Interviewer: The target is an antibiotic biosynthesis monooxygenase family protein from an unclassified Methanoculleus, possibly one domain of it: MAVARMSTWKFRPGQRDAALEVISKKGDDAERMQGFRGYLFLMSPEDQDAAILITLWEDEESLQASRESIFKEAVQDIERYTASPPDVKALHVHSADIPPIAPELARPA

The starting binder is a nanobody: QVQLQESGGGLVQPGGSLRLSCAASGRTLSLYNMSWFRQAPGKEREFVAVAYGLIPFTFYADSVQGRFTVSRDDAKNTVYLQMNSLKPEDTAVYYCAIQDIWSLPTTYDYWGQGTQVTVSS

This is the structural model for those sequences.
């Protein structure tokens, strides 16, 4: 059963972009993990300090193994940007269909 | 189904140290988030620290940051709270709690009975 890890973060004032940049720099390592299926990093348009991070995994075993990855350093670095304890949950994935986002430069004139 | 037992509380002088333990029985908790809360007489229960299971992350209330360290030993189903540089303001009953990570909304489903920490000269 495919699973998602969903975490809801509240950052200190003005720190969201810096925190998401740290996470994004380490995201390449997550792509090499066994069972990784993709991610969404979502920013609240109304709360400038809030974000939701979603990662998708092939199964619960792959999700559990991910917590021992080199991704650990990026997560630990986020603490200094964080205002309150994040809400972290696991969810079963019923279905997902997310086509690649086409770059604007590929758009026909 | 899950029982939580705190231990390690006691009487200590200001500046002293204590290590609290919370042992879980009934099931393996390697993915669950394990938290410490405390409640002083006449006050609301407050968050102290959390050790997450789904991510390698710990987080602390500002009042204890730099003095307390939370850790977990998943092989023993045990979470620890190392408390250093204790102050009289840290006097409280300390509770451990776990969150069910599969439920929406997020809840603390299981609580320990608490262990008393008293910091006084």
């Amino acid at each position: 059963m495919a699973v998602a890890r969903m975490s809801t973060w509240k950052f200190r004032p003005g720190q969201r972009d810096a925190a998401l940049e740290v996470i994004s720099k380490k995201g390449d390592d997550a792509e090499r993990m066994q069972g990784f299926r993709g991610y969404l990093f979502l920013m609240s348009p109304e709360d400038q300090d809030a974000a939701i991070l979603i990662t998708l995994w092939e199964d619960e075993e792959s999700l559990q193994a991910s917590r021992e990855s080199i991704f650990k350093e990026a997560v630990q670095d986020i603490e200094r940007y964080t205002a309150s304890p994040p809400d972290v949950k696991a969810l079963h994935v019923h279905s997902a269909d997310i086509p690649p986002i086409a770059p604007e430069l590929a758009r026909p004139a | 189904q899950v029982q939580l037992q705190e231990s390690g509380g006691g009487l200590v002088q200001p500046g002293g140290s204590l290590r609290l333990s919370c042992a879980a029985s009934g099931r393996t908790l390697s993915l669950y988030n394990m938290s410490w809360f405390r409640q002083a007489p006449g006050k609301e229960r407050e968050f102290v620290a959390v050790a997450y299971g789904l991510i390698p992350f710990t987080f602390y209330a500002d009042s204890v940051q730099g003095r307390f360290t939370v850790s977990r030993d998943d092989a023993k189903n045990t979470v620890y709270l190392q408390m250093n540089s204790l102050k009289p303001e840290d006097t409280a009953v300390y509770y451990c709690a776990i969150q069910d990570i599969w439920s929406l909304p997020t809840t603390y489903d299981y609580w320990g009975q608490g262990t008393q920490v008293t910091v006084s000269s």

Numbering runs sequentially along each chain, with no antibody scheme. What is the site like?

Designer: The binder's CDR2 lies across target strand residues Arg5, Trp9 and Val88, reaching helical Arg67, Val75 and Glu79 and the loop around Pro85. CDR3 follows the target strand from Asp87 to His92. All structures and binding changes here are computed, not measured.

Interviewer: In CDR1, Leu31 rests against target Gln64. Is the Leu31Asp mutant worse at binding than the starting design?

Designer: No, it's predicted to be better, and becomes the parent, the design that further mutations build on. Asp31 loses that contact and sits near target Glu60, a like charge, so the contacts don't explain the gain.

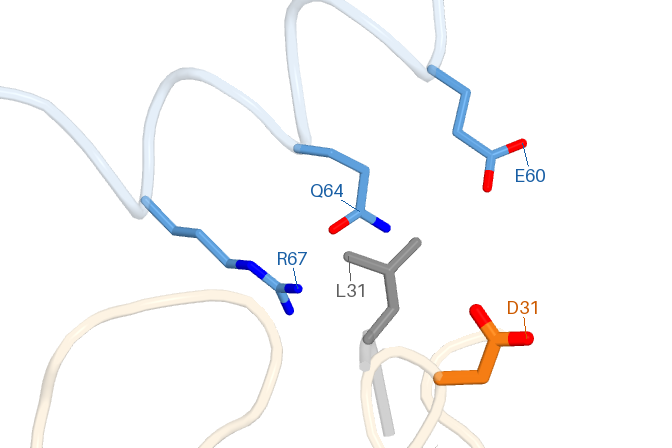
Leu31Asp beside target Glu60, Gln64 and Arg67, with the old side chain gray, the new one orange and target residues blue. Only one of the repeated predictions is pictured each time, with dashes for its possible hydrogen bonds; the description keeps to bonds found in a majority of the models.

Interviewer: In CDR2, Leu54 touches target Arg5, Leu63 and Val88 through Ala90, while Ile55 touches target Arg5, Trp9 and Val88. What would you anticipate from Leu54Gln + Ile55Phe?

Designer: A steep predicted decline. Gln54 keeps only its backbone hydrogen bond to target Arg5, and Phe55 trades Arg5 for Val75. Binder Asn33, Thr58 and Asp74 also lose polar contacts. Added polarity and bulk may spoil a close hydrophobic fit, but neither mutation can be singled out.

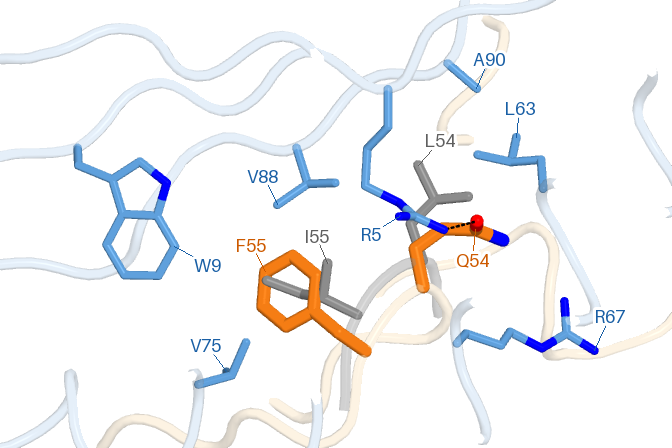
Leu54Gln + Ile55Phe among target Arg5, Trp9, Leu63, Val75 and Val88.

Interviewer: Binder Phe57 contacts target Trp9, Val75, Gln76, Glu79 and Pro86; binder Phe59 covers target Glu79, Thr82, Ser84 and Pro85. Quick check on Phe57Tyr + Phe59Leu: gain, loss, or wash?

Designer: A large computed loss. The mutant has no reliable placement on the target, so I can't tell whether the added hydroxyl, the missing ring or both are responsible.

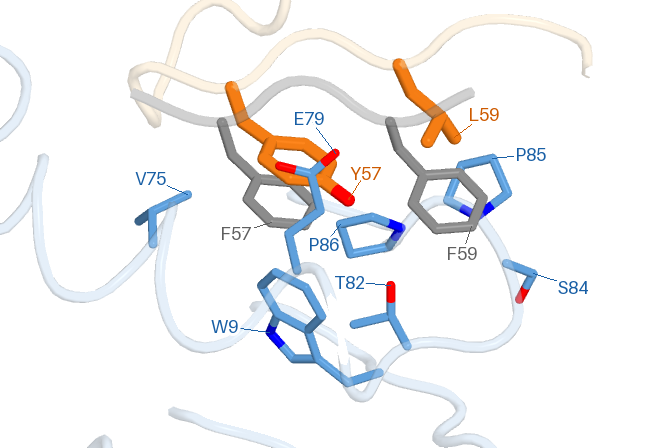
Phe57Tyr + Phe59Leu with target Trp9, Val75, Glu79, Pro85 and Pro86.

Interviewer: CDR2's Pro56 leans on target Arg67 and Lys72. Can I order Pro56Ala without worrying about losing binding?

Designer: Yes, binding is expected to hold steady, though the parent keeps proline. Alanine reaches both residues, suggesting the ring is dispensable. Binder Tyr52 gains a backbone hydrogen bond to target Arg67, while binder Thr58 and Asp74 lose polar contacts.

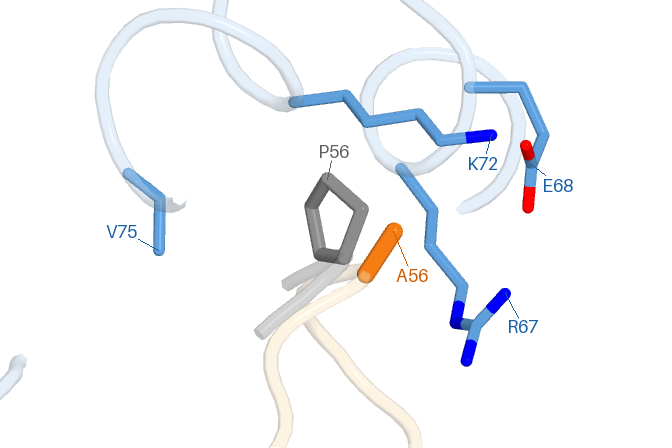
Pro56Ala with target Arg67, Glu68, Lys72 and Val75.

Interviewer: Gly53 in CDR2 and Ile101 in CDR3 make backbone hydrogen bonds to target Arg67 and Ala90, respectively. Does Gly53Ala + Ile101Val make this binder stickier?

Designer: Yes, stickier by prediction, and both carry forward. Those bonds persist, while binder Leu54 loses touch with target Leu63. Alanine might steady the loop, being less flexible than glycine, but the contacts show no clear cause and neither mutation earns credit alone.

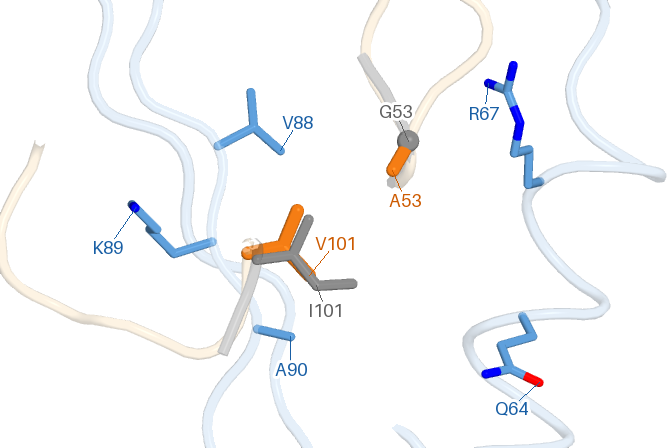
Gly53Ala + Ile101Val with target Gln64, Arg67 and Val88 through Ala90.

Interviewer: In this parent, Pro56 touches target Ile70 as well as Arg67 and Lys72. Is Pro56Ala worse here?

Designer: No, they're predicted to be comparable, and proline stays. Alanine gives up target Ile70, while binder Pro105 gains a backbone hydrogen bond to target Lys89. The ring again seems to add little.

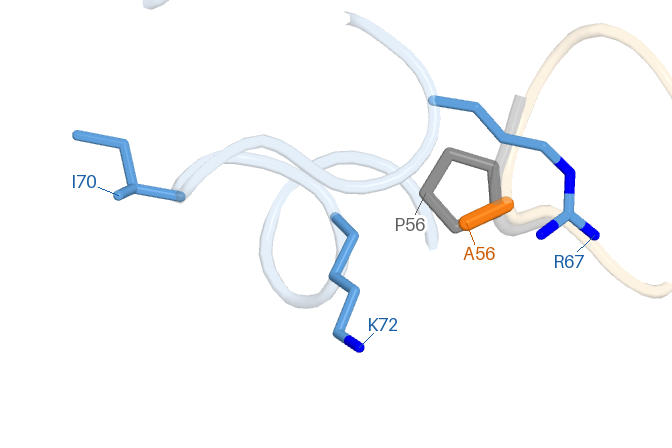
Pro56Ala with target Arg67, Ile70 and Lys72.

Interviewer: CDR3's Thr106 lies against target Asp87 and hydrogen-bonds to it. What would you anticipate from Thr106Asn?

Designer: Essentially no change in modelled binding, so the parent stands. Asparagine preserves both interactions, probably because its amide can donate a hydrogen bond much as threonine's hydroxyl does.

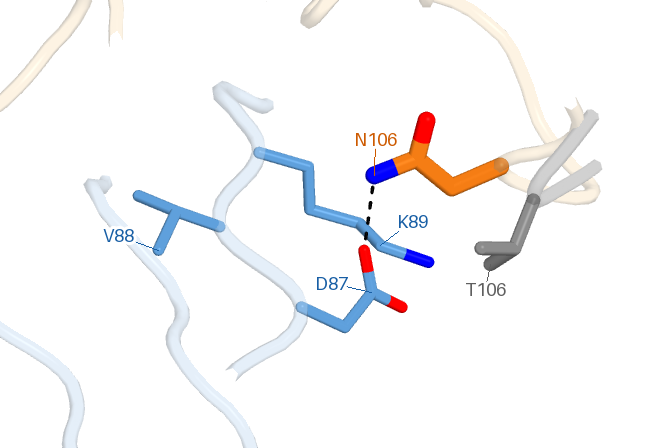
Thr106Asn with target Asp87, Val88 and Lys89.

Interviewer: Next door, binder Pro105 only grazes target Lys89. Pro105Ser: gain, loss, or wash?

Designer: A predicted gain, and it joins the parent. Ser105's backbone hydrogen-bonds to target Lys89, and binder Gln99 settles against that lysine, although binder Thr106 lets go of target Asp87. Removing proline's constraint may let CDR3 fit better around the lysine.

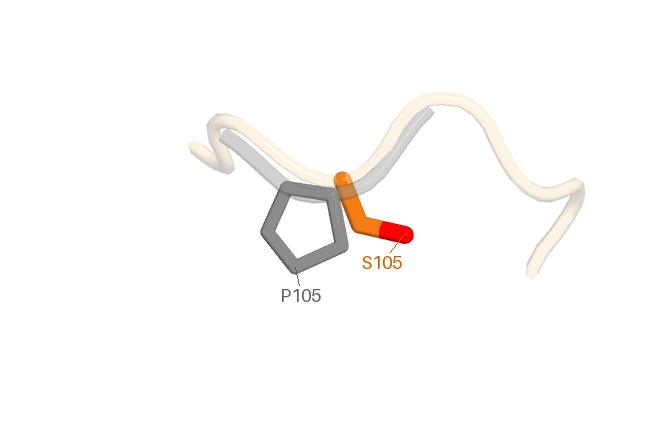
Pro105Ser, with no target residue near enough to draw.

Interviewer: Binder Leu54 now nestles against target Arg5, Val88, Lys89 and Ala90. Can I safely order Leu54Pro?

Designer: No, predicted binding drops sharply. Proline retains the backbone bond to target Arg5, but its side chain reaches only Val88. It probably cannot fill leucine's space, and may also strain the loop.

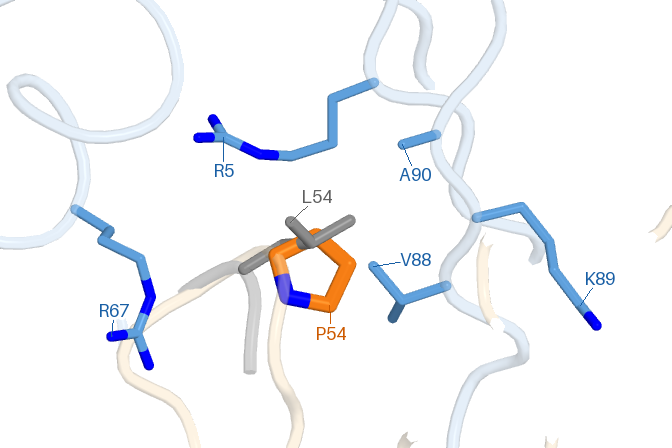
Leu54Pro with target Arg5, Arg67 and Val88 through Ala90.

Interviewer: Binder Phe59 spans target Glu79, Thr82, Ser84 and Pro85. Does Phe59Thr make the binder stickier?

Designer: No, far less sticky in the prediction. Threonine touches only Pro85, and binder Thr58 and Gln65 lose hydrogen bonds to target Gln76 and Glu79. A broad ring seems to bridge the helix and loop as a short side chain cannot.

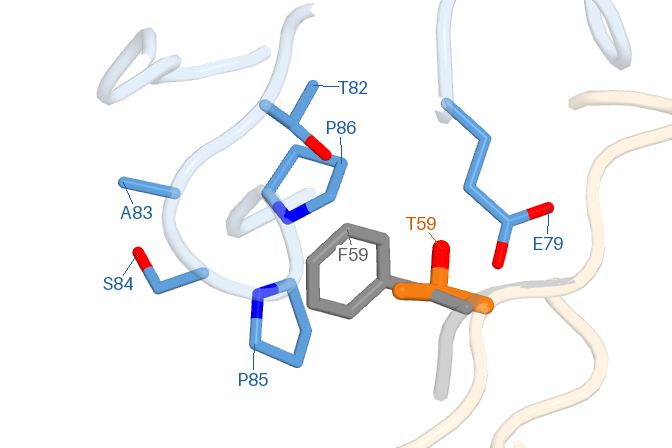
Phe59Thr with target Glu79 and Thr82 through Pro86.

Interviewer: Back to binder Leu54, against target Arg5 and Val88 through Ala90. Is Leu54Arg worse than the parent?

Designer: Yes, predicted to be far worse, with no dependable bound arrangement to inspect. Plausibly, a long, positive side chain is unwelcome near target Arg5 and Lys89.

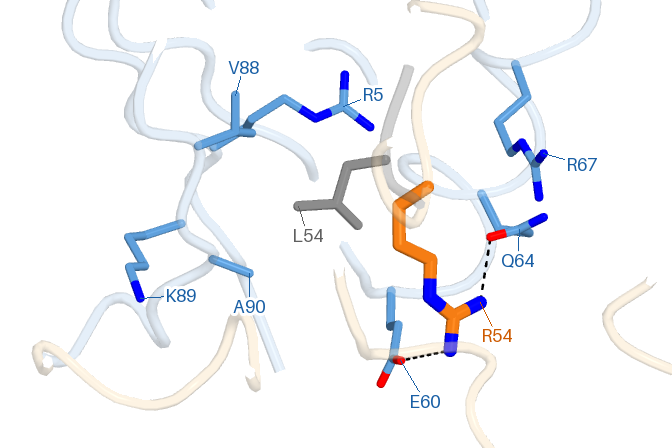
Leu54Arg with target Arg5, Glu60, Arg67, Val88 and Lys89.

Interviewer: Binder Pro56 meets target Arg67, Ile70 and Lys72, and binder Phe59 meets target Glu79 and the Pro85 loop. What would you anticipate from Pro56Arg + Phe59Glu?

Designer: A large computed decline, leaving the binder's position uncertain. Each mutation would put a charge near like charges on the target, so repulsion is plausible, as is the cost of losing the aromatic ring. Their shares can't be separated.

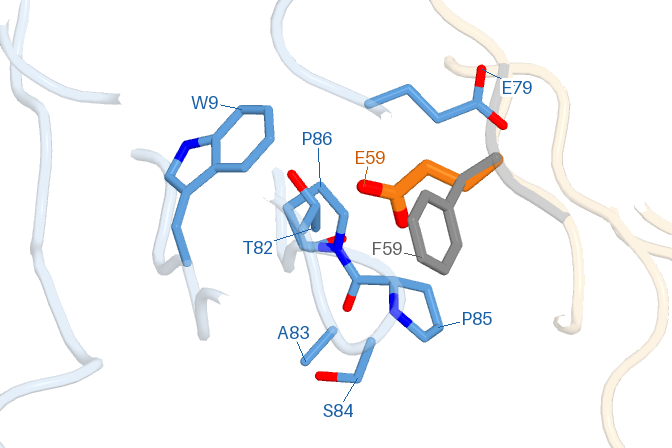
Phe59Glu, with the mutant laid onto the parent's pose, beside target Trp9, Glu79 and Thr82 through Pro86.

Interviewer: CDR3's Trp102 lies over target Val3, Glu60, Ala90, Leu91 and His92. Trp102Ser: gain, loss, or wash?

Designer: A predicted loss. Serine merely brushes Ala90, and binder Gln99 comes away from target Lys89. The small polar side chain likely leaves bare the surface that tryptophan's rings cover.

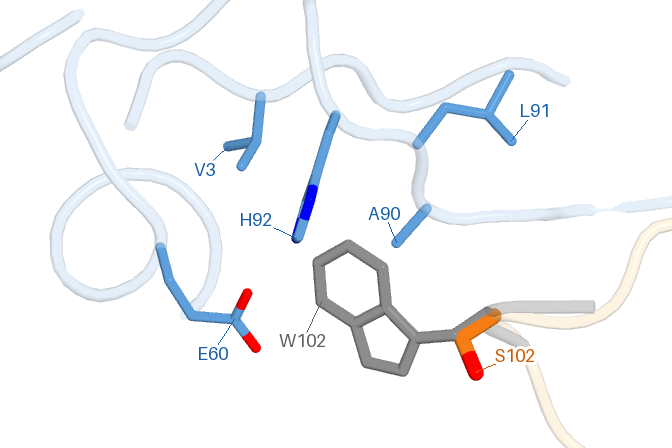
Trp102Ser with target Val3, Glu60 and Ala90 through His92.

Interviewer: Binder Phe57 sits among target Trp9, Val75, Gln76, Glu79 and Pro86. Can I order Phe57Lys without losing binding?

Designer: No, binding is expected to fall steeply. Lysine forms a salt bridge with target Glu79 and still touches Val75, but loses Trp9, Gln76 and Pro86. Binder Leu54 and Ile55 also lose their packing against target Arg5. The charge pair apparently cannot repay the lost nonpolar contact.

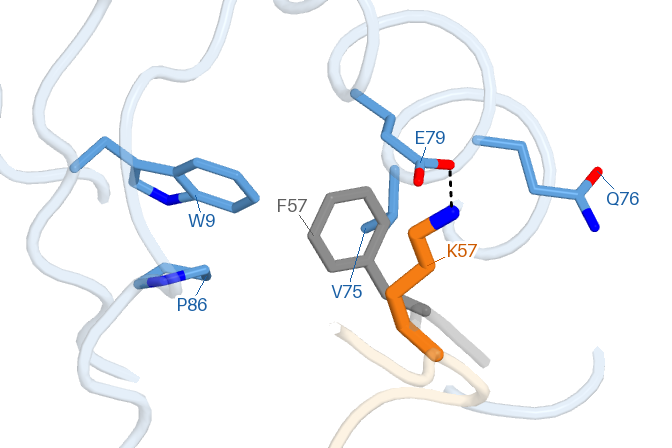
Phe57Lys with target Trp9, Val75, Gln76, Glu79 and Pro86.

Interviewer: CDR3's Gln99 rests on target Lys89. Does Gln99Tyr make the binder stickier?

Designer: No, it's modelled as less sticky. Tyrosine keeps that contact and adds hydrogen bonds to target Asp87 and the Val88 backbone, but binder Asp100 loses its backbone bond to target Lys89. The ring may disturb CDR3's fit, though the contacts alone don't settle it.

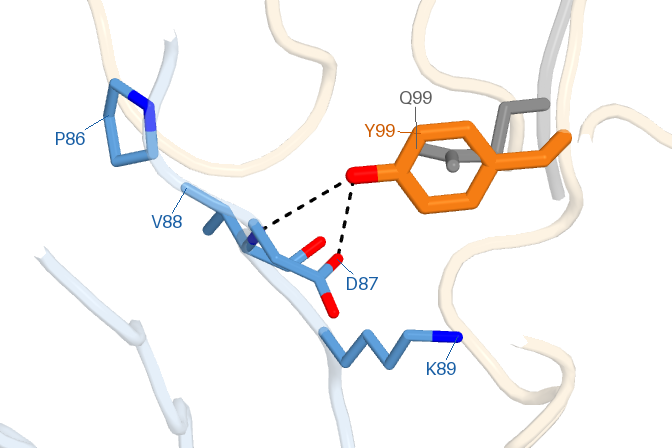
Gln99Tyr with target Pro86 through Lys89.

Interviewer: In CDR2, Tyr52 touches target Pro86 and Val88 and hydrogen-bonds to Arg67 and the Pro86 backbone. Binder Thr58 bonds to target Gln76 through both backbone and side chain. Is Tyr52Asp + Thr58Pro worse than the parent?

Designer: Yes, far worse by prediction, and no trustworthy complex emerges. Aspartate lacks tyrosine's ring and reach, while proline lacks threonine's hydroxyl and backbone NH. Either could be responsible.

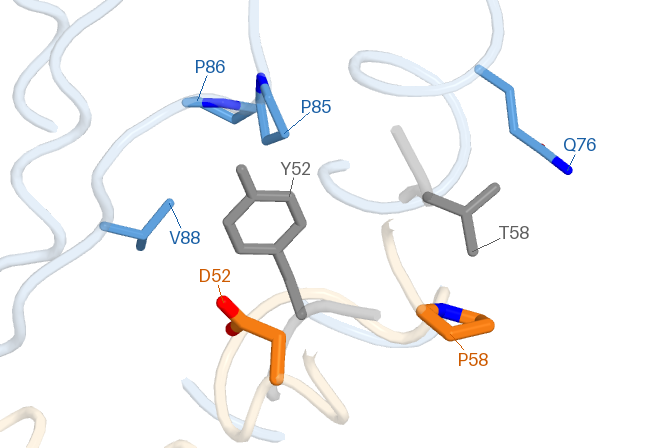
Tyr52Asp + Thr58Pro with target Gln76, Pro85, Pro86 and Val88.

Interviewer: Given binder Leu54's fit against target Arg5 and Val88 through Ala90, what would you anticipate from Leu54His?

Designer: A decline in predicted binding. Histidine keeps the backbone bond to target Arg5 but exchanges leucine's packing for contact with target Leu63. A flat, polar ring seems a poorer match for this space.

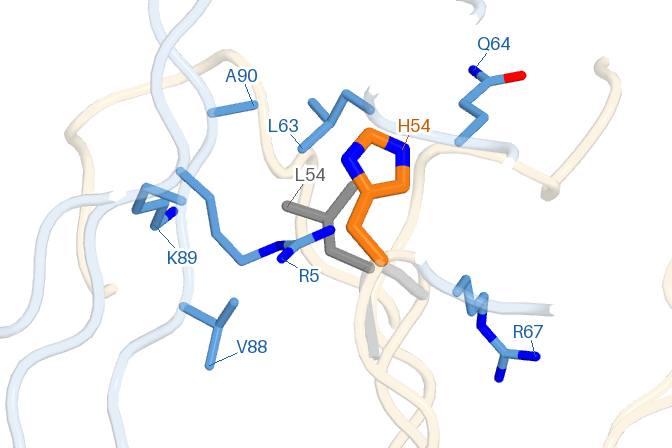
Leu54His with target Arg5, Leu63 and Val88 through Ala90.

Interviewer: Which design comes out best overall?

Designer: The one carrying Leu31Asp + Gly53Ala + Ile101Val + Pro105Ser. It has a confidently modelled interface and is predicted to bind far better than the start: QVQLQESGGGLVQPGGSLRLSCAASGRTLSDYNMSWFRQAPGKEREFVAVAYALIPFTFYADSVQGRFTVSRDDAKNTVYLQMNSLKPEDTAVYYCAIQDVWSLSTTYDYWGQGTQVTVSS

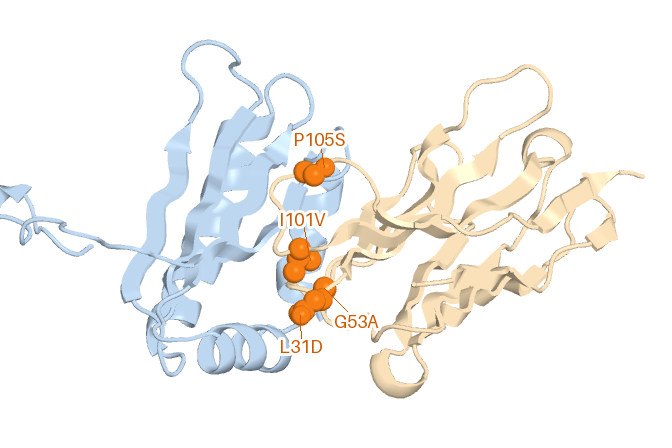
The whole final complex, with the target pale blue, the binder pale orange and side chains that differ from the start as orange spheres.

Interviewer: So what does this target want from a binder?

Designer: The predictions favor a hydrophobic, largely aromatic binder face: Leu54 against the target's strands, Phe57 by target Trp9 and Val75, Phe59 over the target's Pro85 loop, and Trp102 by target Leu91 and His92. Binder Tyr52, Ile55 and Thr58 look worth keeping, though that evidence comes only from paired mutations.

They also favor preserving CDR3's backbone hydrogen bonds to target Lys89 and Ala90, with serine at binder position 105, aspartate at 31, and Ala53 together with Val101. Position 56 tolerates alanine, and 106 asparagine. Avoid polar, charged or proline replacements for Leu54, and small or charged ones for the aromatics. An added salt bridge or hydrogen bond, as with Lys57 or Tyr99, can still come with weaker predicted binding when existing contacts give way.